# Editing a Minibinder against the Cereibacter Head Decoration Protein

The target was the head decoration protein from Cereibacter.

Target sequence: MAPLIKPPSLGDLVKYELEPNFTRETVTLRAGTAYPLGAVLGLVATGPDAGRFAFAADEAETGETAAAAVLLEPVDATEGERRGTVLRRGPAILSRAELVFDPSLGDESQRAGRIAELTDLGLVVRETA

Starting binder sequence: SLEELERRLYEAFTRGFFRVMRRILDKFMPELSEEEKGEIALEEFREESEPFKEVLRRLRRRQ

Here is the predicted structure of the unmutated complex.
Amino acid sequence: MAPLIKPPSLGDLVKYELEPNFTRETVTLRAGTAYPLGAVLGLVATGPDAGRFAFAADEAETGETAAAAVLLEPVDATEGERRGTVLRRGPAILSRAELVFDPSLGDESQRAGRIAELTDLGLVVRETA
Amino acid sequence: SLEELERRLYEAFTRGFFRVMRRILDKFMPELSEEEKGEIALEEFREESEPFKEVLRRLRRRQ
């Protein structure tokens, strides 16, 4: 498939996925943000939004600091929480170029740390695709 | 349900496999990039998972 004129597609993000029935889940995204396809998400651990997903962030009082999923469709939760399909586990290969990180992850070492966490879930990130 | 059991078994196998592979590769091949380690782990997963996938297929057929 030739690259699309922006925005990116699911095919640009996911290069290989062994078994979608087991790797994907529908989750609830915390209100207040529009999440793009490829967003690197963490699990909210405490507070009124516990159990929801939001951008994995550097300093999150509510616990969503470790990468726990990657969003497979754009979801606009600006006006309220919304459901979205995520890649929760592998085996899968993702394009590094198509991952979207929370702005608080400004350093490459912080981003690399989240990529390592994705790898532990079986979500292998490919730098050259 | 059978689907839930399959998902739990798949999740447990996948998570355990990739975590063990990371520990091994970090310890014995620290010169590899994260991408190289991930690709190796994925290729090993594909080779080592066939008996497990066959079990899942058999469970599906017996619903």

All structures and changes in binding described here were predicted by computation, and none was confirmed by measurement.

## Round 1: R15H + R60A

The first edits replaced two binder arginines, Arg15 in helix 1 and Arg60 in helix 2. Their contacts were unknown, because the starting design could not be placed reliably on the target. Predicted binding after R15H + R60A was about the same. The placement remained uncertain, and the starting design stayed the running best.

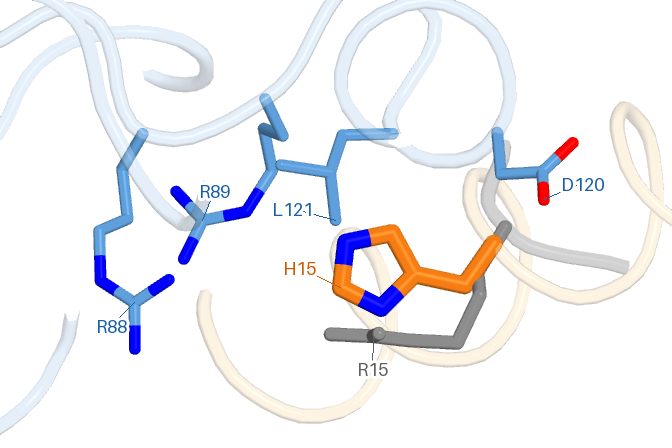
R15H near target Arg88, Arg89, Asp120 and Leu121, with the old side chain gray, the new one orange and the target's residues blue. Only one of the repeated predictions is pictured each time, with dashes for its possible hydrogen bonds; the text counts only contacts that most of the models share.

## Round 2: R22F + E39K + R60S

Binder Arg22 in helix 1 became aromatic, while in helix 2 Glu39 reversed its charge and Arg60 became serine. None had an established partner. In terms of predicted binding, the variant was impaired, and it was discarded. No dependable pose emerged to show which edit was responsible.

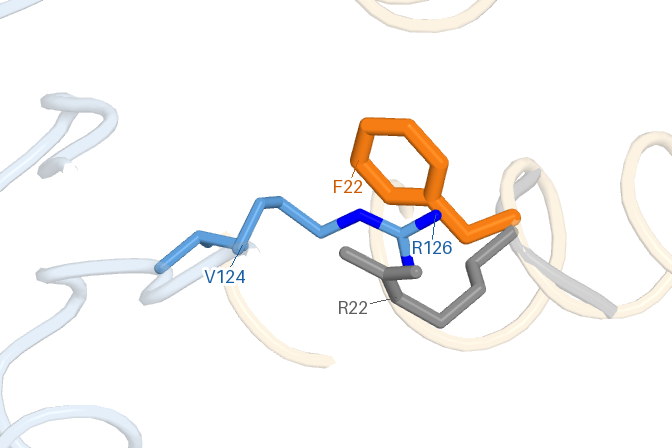
R22F with target Val124 and Arg126, the old binder superimposed on the new pose.

## Round 3: E35D + L42E

In binder helix 2, Glu35 was shortened and Leu42 became acidic, both at positions whose contacts were undefined. When these edits were modeled, the complex was destabilized, and they were dropped. The pose stayed unresolved, although a charge in place of leucine might have disrupted a hydrophobic surface.

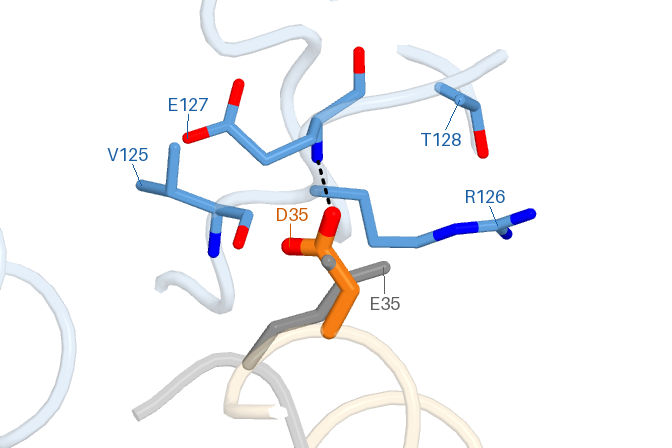
E35D with target Val125, Arg126, Glu127 and Thr128.

## Round 4: F18Y + E39W + R60T

Binder Phe18 in helix 1 gained a hydroxyl, Glu39 became a bulky tryptophan and Arg60 became threonine. No partners could be assigned to the original residues. The substitutions reduced predicted affinity for the target and were not kept. The variant also lacked a reliable placement, leaving the cause open.

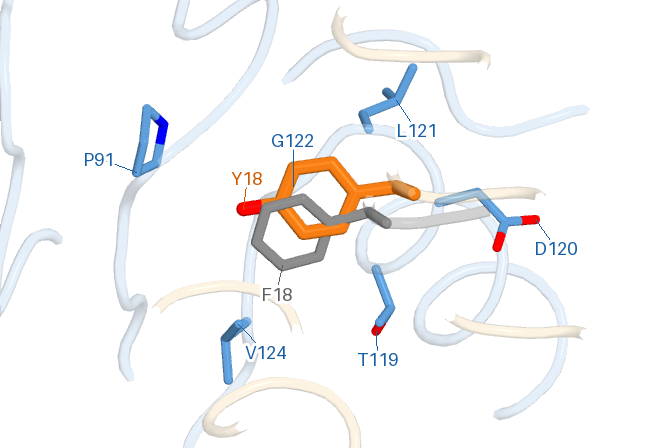
F18Y with target Pro91, Thr119, Asp120, Gly122 and Val124.

## Round 5: R15K + F18H

Two helix 1 residues with unknown contacts changed together: binder Arg15 kept its charge as lysine, and Phe18 became the smaller, more polar histidine. On taking these edits, the binder was expected to engage the target less well, so they were set aside. No credible interface appeared. F18H, the less conservative edit, was the more plausible cause.

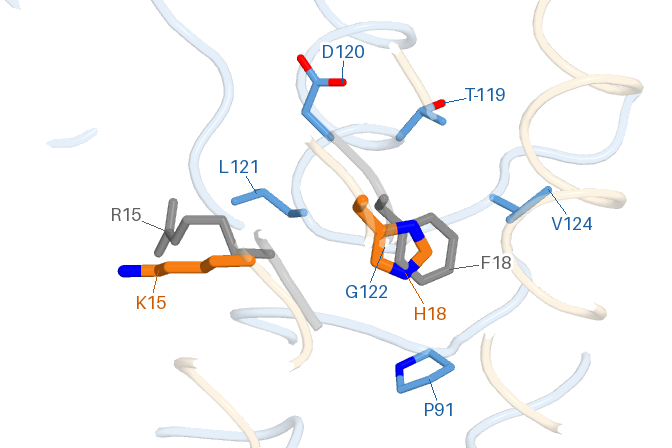
F18H and R15K with target Pro91, Thr119, Asp120, Leu121 and Val124.

## Round 6: F18R + R46N

Binder Phe18 became positively charged, and Arg46 in helix 2 became a short, neutral asparagine. Neither had a defined contact beforehand. Computed binding after F18R + R46N was weaker, and the running best was unchanged. The pose was again uncertain, though the loss of a hydrophobic ring may have contributed.

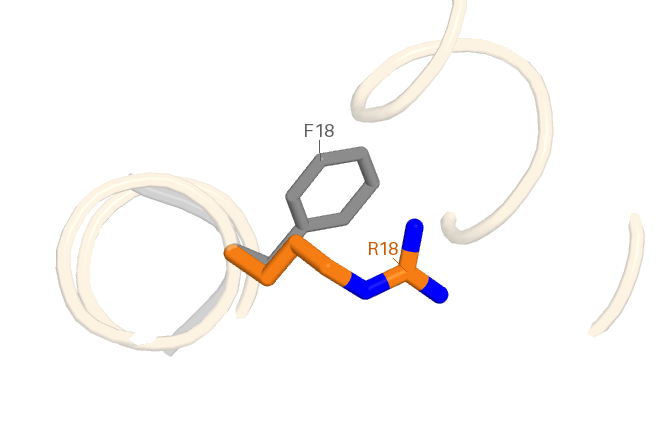
F18R, with the old binder superimposed on the new pose and no target residue close enough to be drawn.

## Round 7: Y10F + R15S

In helix 1, binder Tyr10 lost its hydroxyl and Arg15 was cut back to serine, with no known partners for either. Predicted binding was essentially unchanged, and the edits were not adopted. Since neither design had a settled pose, this said little about what the two positions could contribute within an interface.

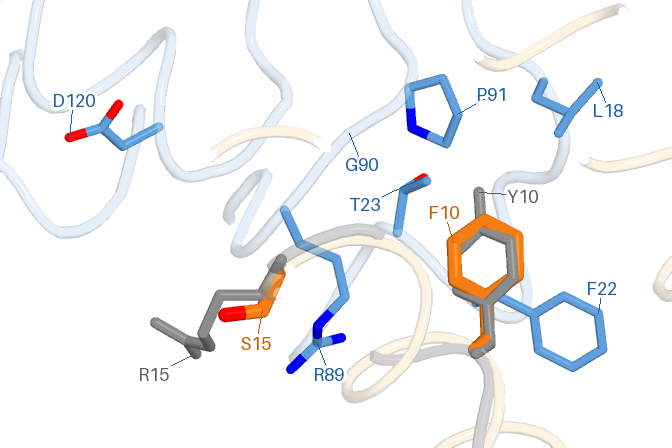
Y10F and R15S with target Leu18, Phe22, Arg89, Gly90, Pro91 and Asp120.

## Round 8: E6M + F18H

Binder Glu6, early in helix 1, became methionine, and histidine was tried again in place of Phe18. The contacts of both original residues were undetermined. Modeling these edits destabilized the complex, and they were discarded. The placement was still unreliable, but every variant with a more polar residue 18 had now fared worse, suggesting a preference for phenylalanine.

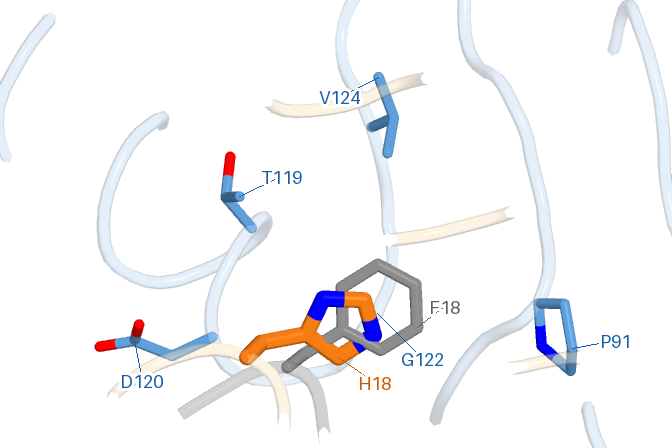
F18H with target Pro91, Thr119, Asp120, Gly122 and Val124.

## Round 9: T14Y + R15H + R19E

Along helix 1, binder Thr14 became a much larger tyrosine, Arg15 became histidine and Arg19 reversed its charge. None had an assignable contact. The substitutions lowered predicted affinity and were dropped, and the pose remained unsettled. R15H had been tolerated in round 1, so the added bulk or the charge reversal seemed the likelier cause.

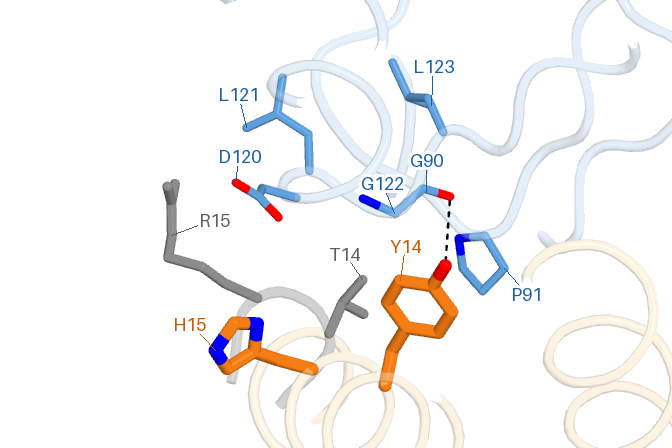
T14Y and R15H with target Gly90, Pro91, Asp120, Leu121 and Gly122.

## Round 10: G38A + R46L

In helix 2, binder Gly38 gained a methyl group and Arg46 became leucine, again at positions without known partners. With these edits, engagement with the target was predicted to be enhanced, and the variant became the running best.

A defined pose now appeared, with binder Ala38 against target Val124 and binder Leu46 against target Tyr16. Both edits plausibly supplied nonpolar surface to hydrophobic strand residues, and alanine also favors a helix more than glycine does. Their separate contributions were not resolved.

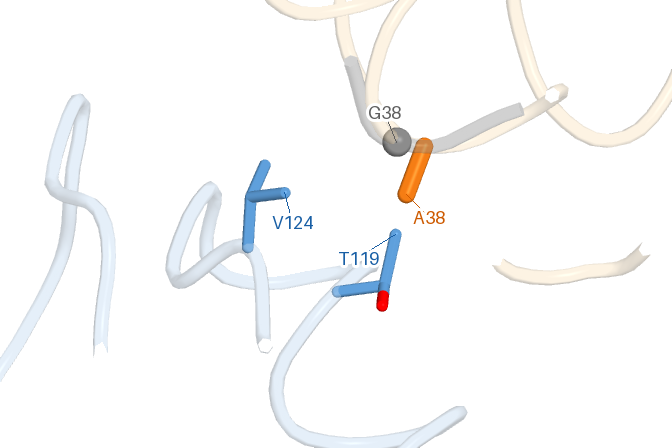
G38A with target Thr119 and Val124.

## Round 11: Y10W + E11D

The binder's Tyr10 was enlarged and its Glu11 shortened. Tyr10 had lain against target Phe22, Thr23, Arg89, Gly90 and Pro91, hydrogen bonding to the Gly90 backbone, while Glu11 had formed a salt bridge with target Arg89. Predicted binding after Y10W + E11D was stronger, and both edits were carried forward.

Binder Trp10 kept the hydrogen bond and touched target Leu18, Phe22, Arg89 and Pro91, and Asp11 preserved the salt bridge. Binder Arg15 also reached target Leu121, and binder Phe18 reached target Thr119. The broad indole may have fitted this largely nonpolar patch better while still offering a hydrogen bond donor, although neither edit was tested alone.

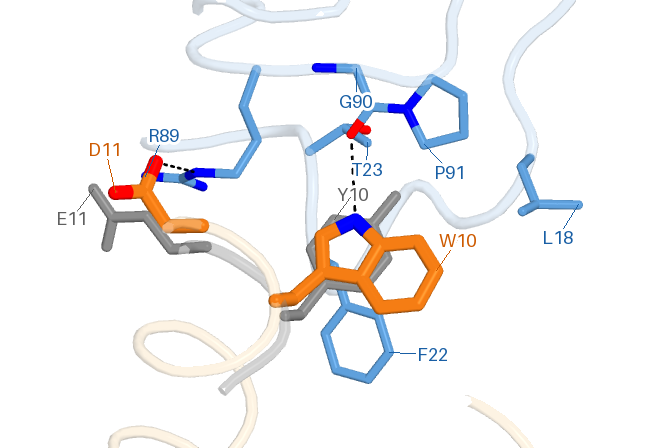
Y10W and E11D with target Leu18, Phe22, Thr23, Arg89, Gly90 and Pro91.

## Round 12: D11M + R22W

Two charged residues of binder helix 1 became hydrophobic. Asp11 had been salt-bridged to target Arg89, and Arg22 to target Asp120. In predicted binding, this variant was severely impaired, and it was discarded.

The binder could no longer be positioned reliably. Neither methionine nor tryptophan can form an ion pair, so the loss of two anchors along the helix was a likely explanation. It also agreed with round 2, where another aromatic replacement for Arg22 had accompanied a decline.

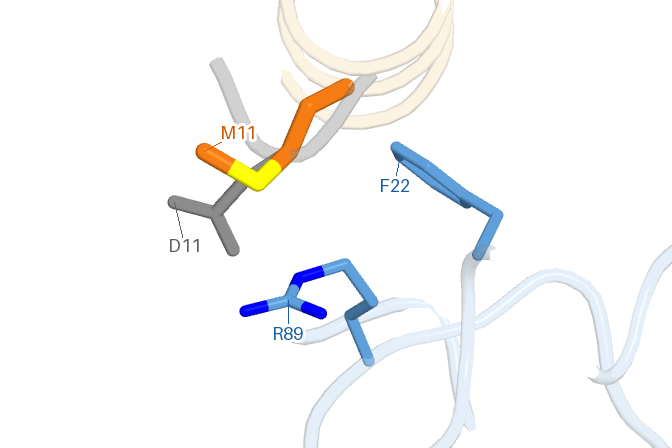
D11M with target Phe22 and Arg89.

## Round 13: E39D + F45H

In helix 2, binder Glu39, which had formed a salt bridge with target Arg126, was shortened. Binder Phe45, which had rested on target Pro91, became histidine. When these edits were modeled, the complex was stabilized, giving a new running best.

Both interactions survived. Binder Phe18, Leu42 and Leu46 gained contacts with target Val124, Pro91 and Leu18, respectively, while binder Glu35 lost touch with target Glu127. The shorter acid may have let the helices settle differently, though neither edit could be credited alone. Unlike the earlier lysine and tryptophan, aspartate at position 39 complemented the target's arginine.

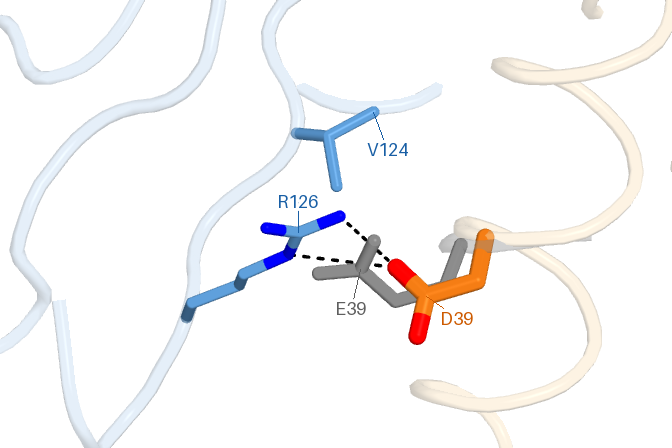
E39D with target Val124 and Arg126.

## Round 14: L2M + V55F

Binder Leu2, at the start of helix 1, became methionine, and Val55, late in helix 2, became phenylalanine. Neither had touched the target consistently. The substitutions enhanced predicted affinity and were retained.

The new residues made no persistent target contact either, so the interface did not explain the gain. Better packing within the binder was one untested possibility.

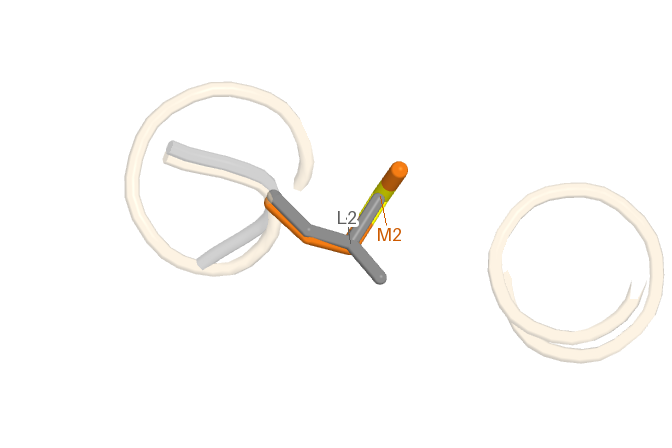
L2M, with no target residue close enough to be drawn.

## Round 15: H45F + S49A + R58E

Three helix 2 positions changed. Binder His45, lying against target Pro91, returned to phenylalanine, and Ser49, which had only grazed target Leu18, became alanine. Arg58, with no lasting target contact, reversed its charge. Engagement was predicted to be enhanced, and all three edits entered the running best.

The edited positions kept the same contacts. In helix 1, binder Glu6 and Arg7 gained contact with target Phe22, and Arg7 hydrogen bonded to the backbone of target Asn21. Meanwhile, binder Trp10 lost target Leu18, and binder Leu42 lost target Pro91. A small repositioning may have underlain the gain. Because opposite exchanges at position 45 had both accompanied improvements, neither ring was shown to be superior.

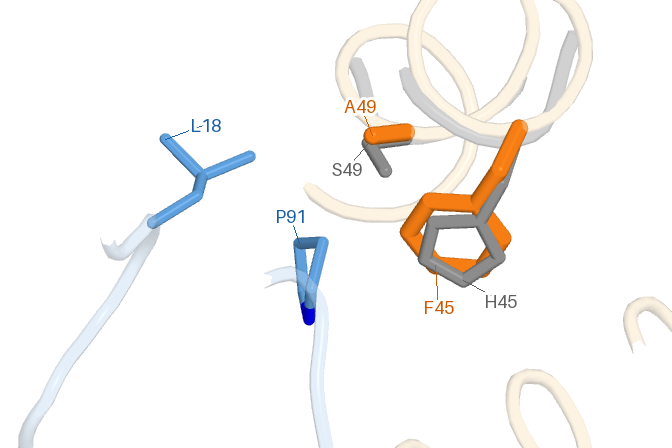
H45F and S49A with target Leu18 and Pro91.

## Round 16: F18Y + E35R

Binder Phe18, which had lain against target Thr119, Asp120 and Gly122, gained a hydroxyl. Binder Glu35, which had rested against target Arg126, reversed its charge. Predicted binding after F18Y + E35R was far weaker, and neither edit was kept.

Binder Tyr18 lost target Thr119, and Arg35 had no stable partner. Binder Glu6 and Arg7 left target Phe22, while binder Trp10 exchanged target Glu19 for Leu18. Repulsion between binder Arg35 and target Arg126 was plausible, as was a poor fit for added polarity at position 18, but the two effects could not be separated.

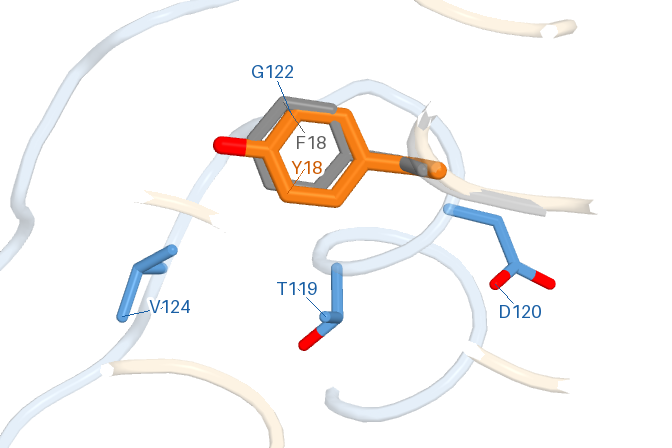
F18Y with target Thr119, Asp120, Gly122 and Val124.

## The final design and the target's preferences

The best design came from round 15 and carried L2M + Y10W + E11D + G38A + E39D + R46L + S49A + V55F + R58E. It was predicted to bind far better than the starting design, through a confidently modeled interface.

Final binder sequence: SMEELERRLWDAFTRGFFRVMRRILDKFMPELSEEEKADIALEEFLEEAEPFKEFLRELRRRQ

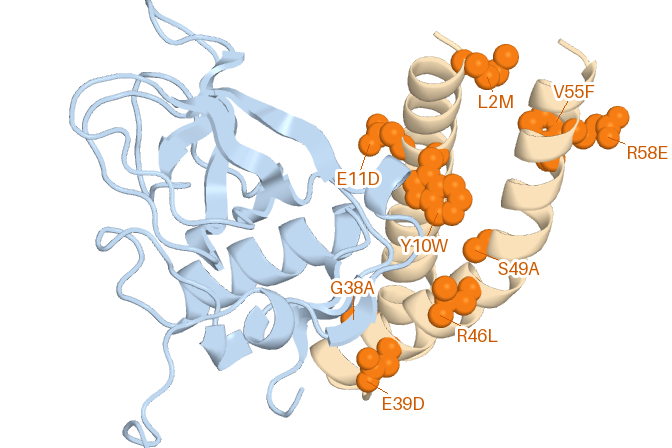
The final complex, with the target pale blue, the binder pale orange and the side chains that differ from the start as orange spheres.

Although the edits were always tested in groups, the predictions favored a hydrophobic core spanning both binder helices. Helix 1 contributed Trp10, which covered target Phe22 and Pro91 and hydrogen bonded to the Gly90 backbone, and Phe18, beside target Thr119 and Gly122. Helix 2 placed a small Ala38 on target Val124, Leu42 on target Ile93 and Val124, a ring at position 45 on target Pro91, and Leu46 on target Tyr16 and Pro91.

Around this core, the predictions favored complementary charges: binder Asp11 with target Arg89, binder Arg22 with target Asp120, and binder Asp39 with target Arg126. Binder Lys53 also paired with target Glu19, though it was never varied. On the same evidence, the changes to avoid were removing the charges at binder positions 11, 22 or 39, adding polarity at 18 or 42, and placing a positive residue at 35, next to target Arg126.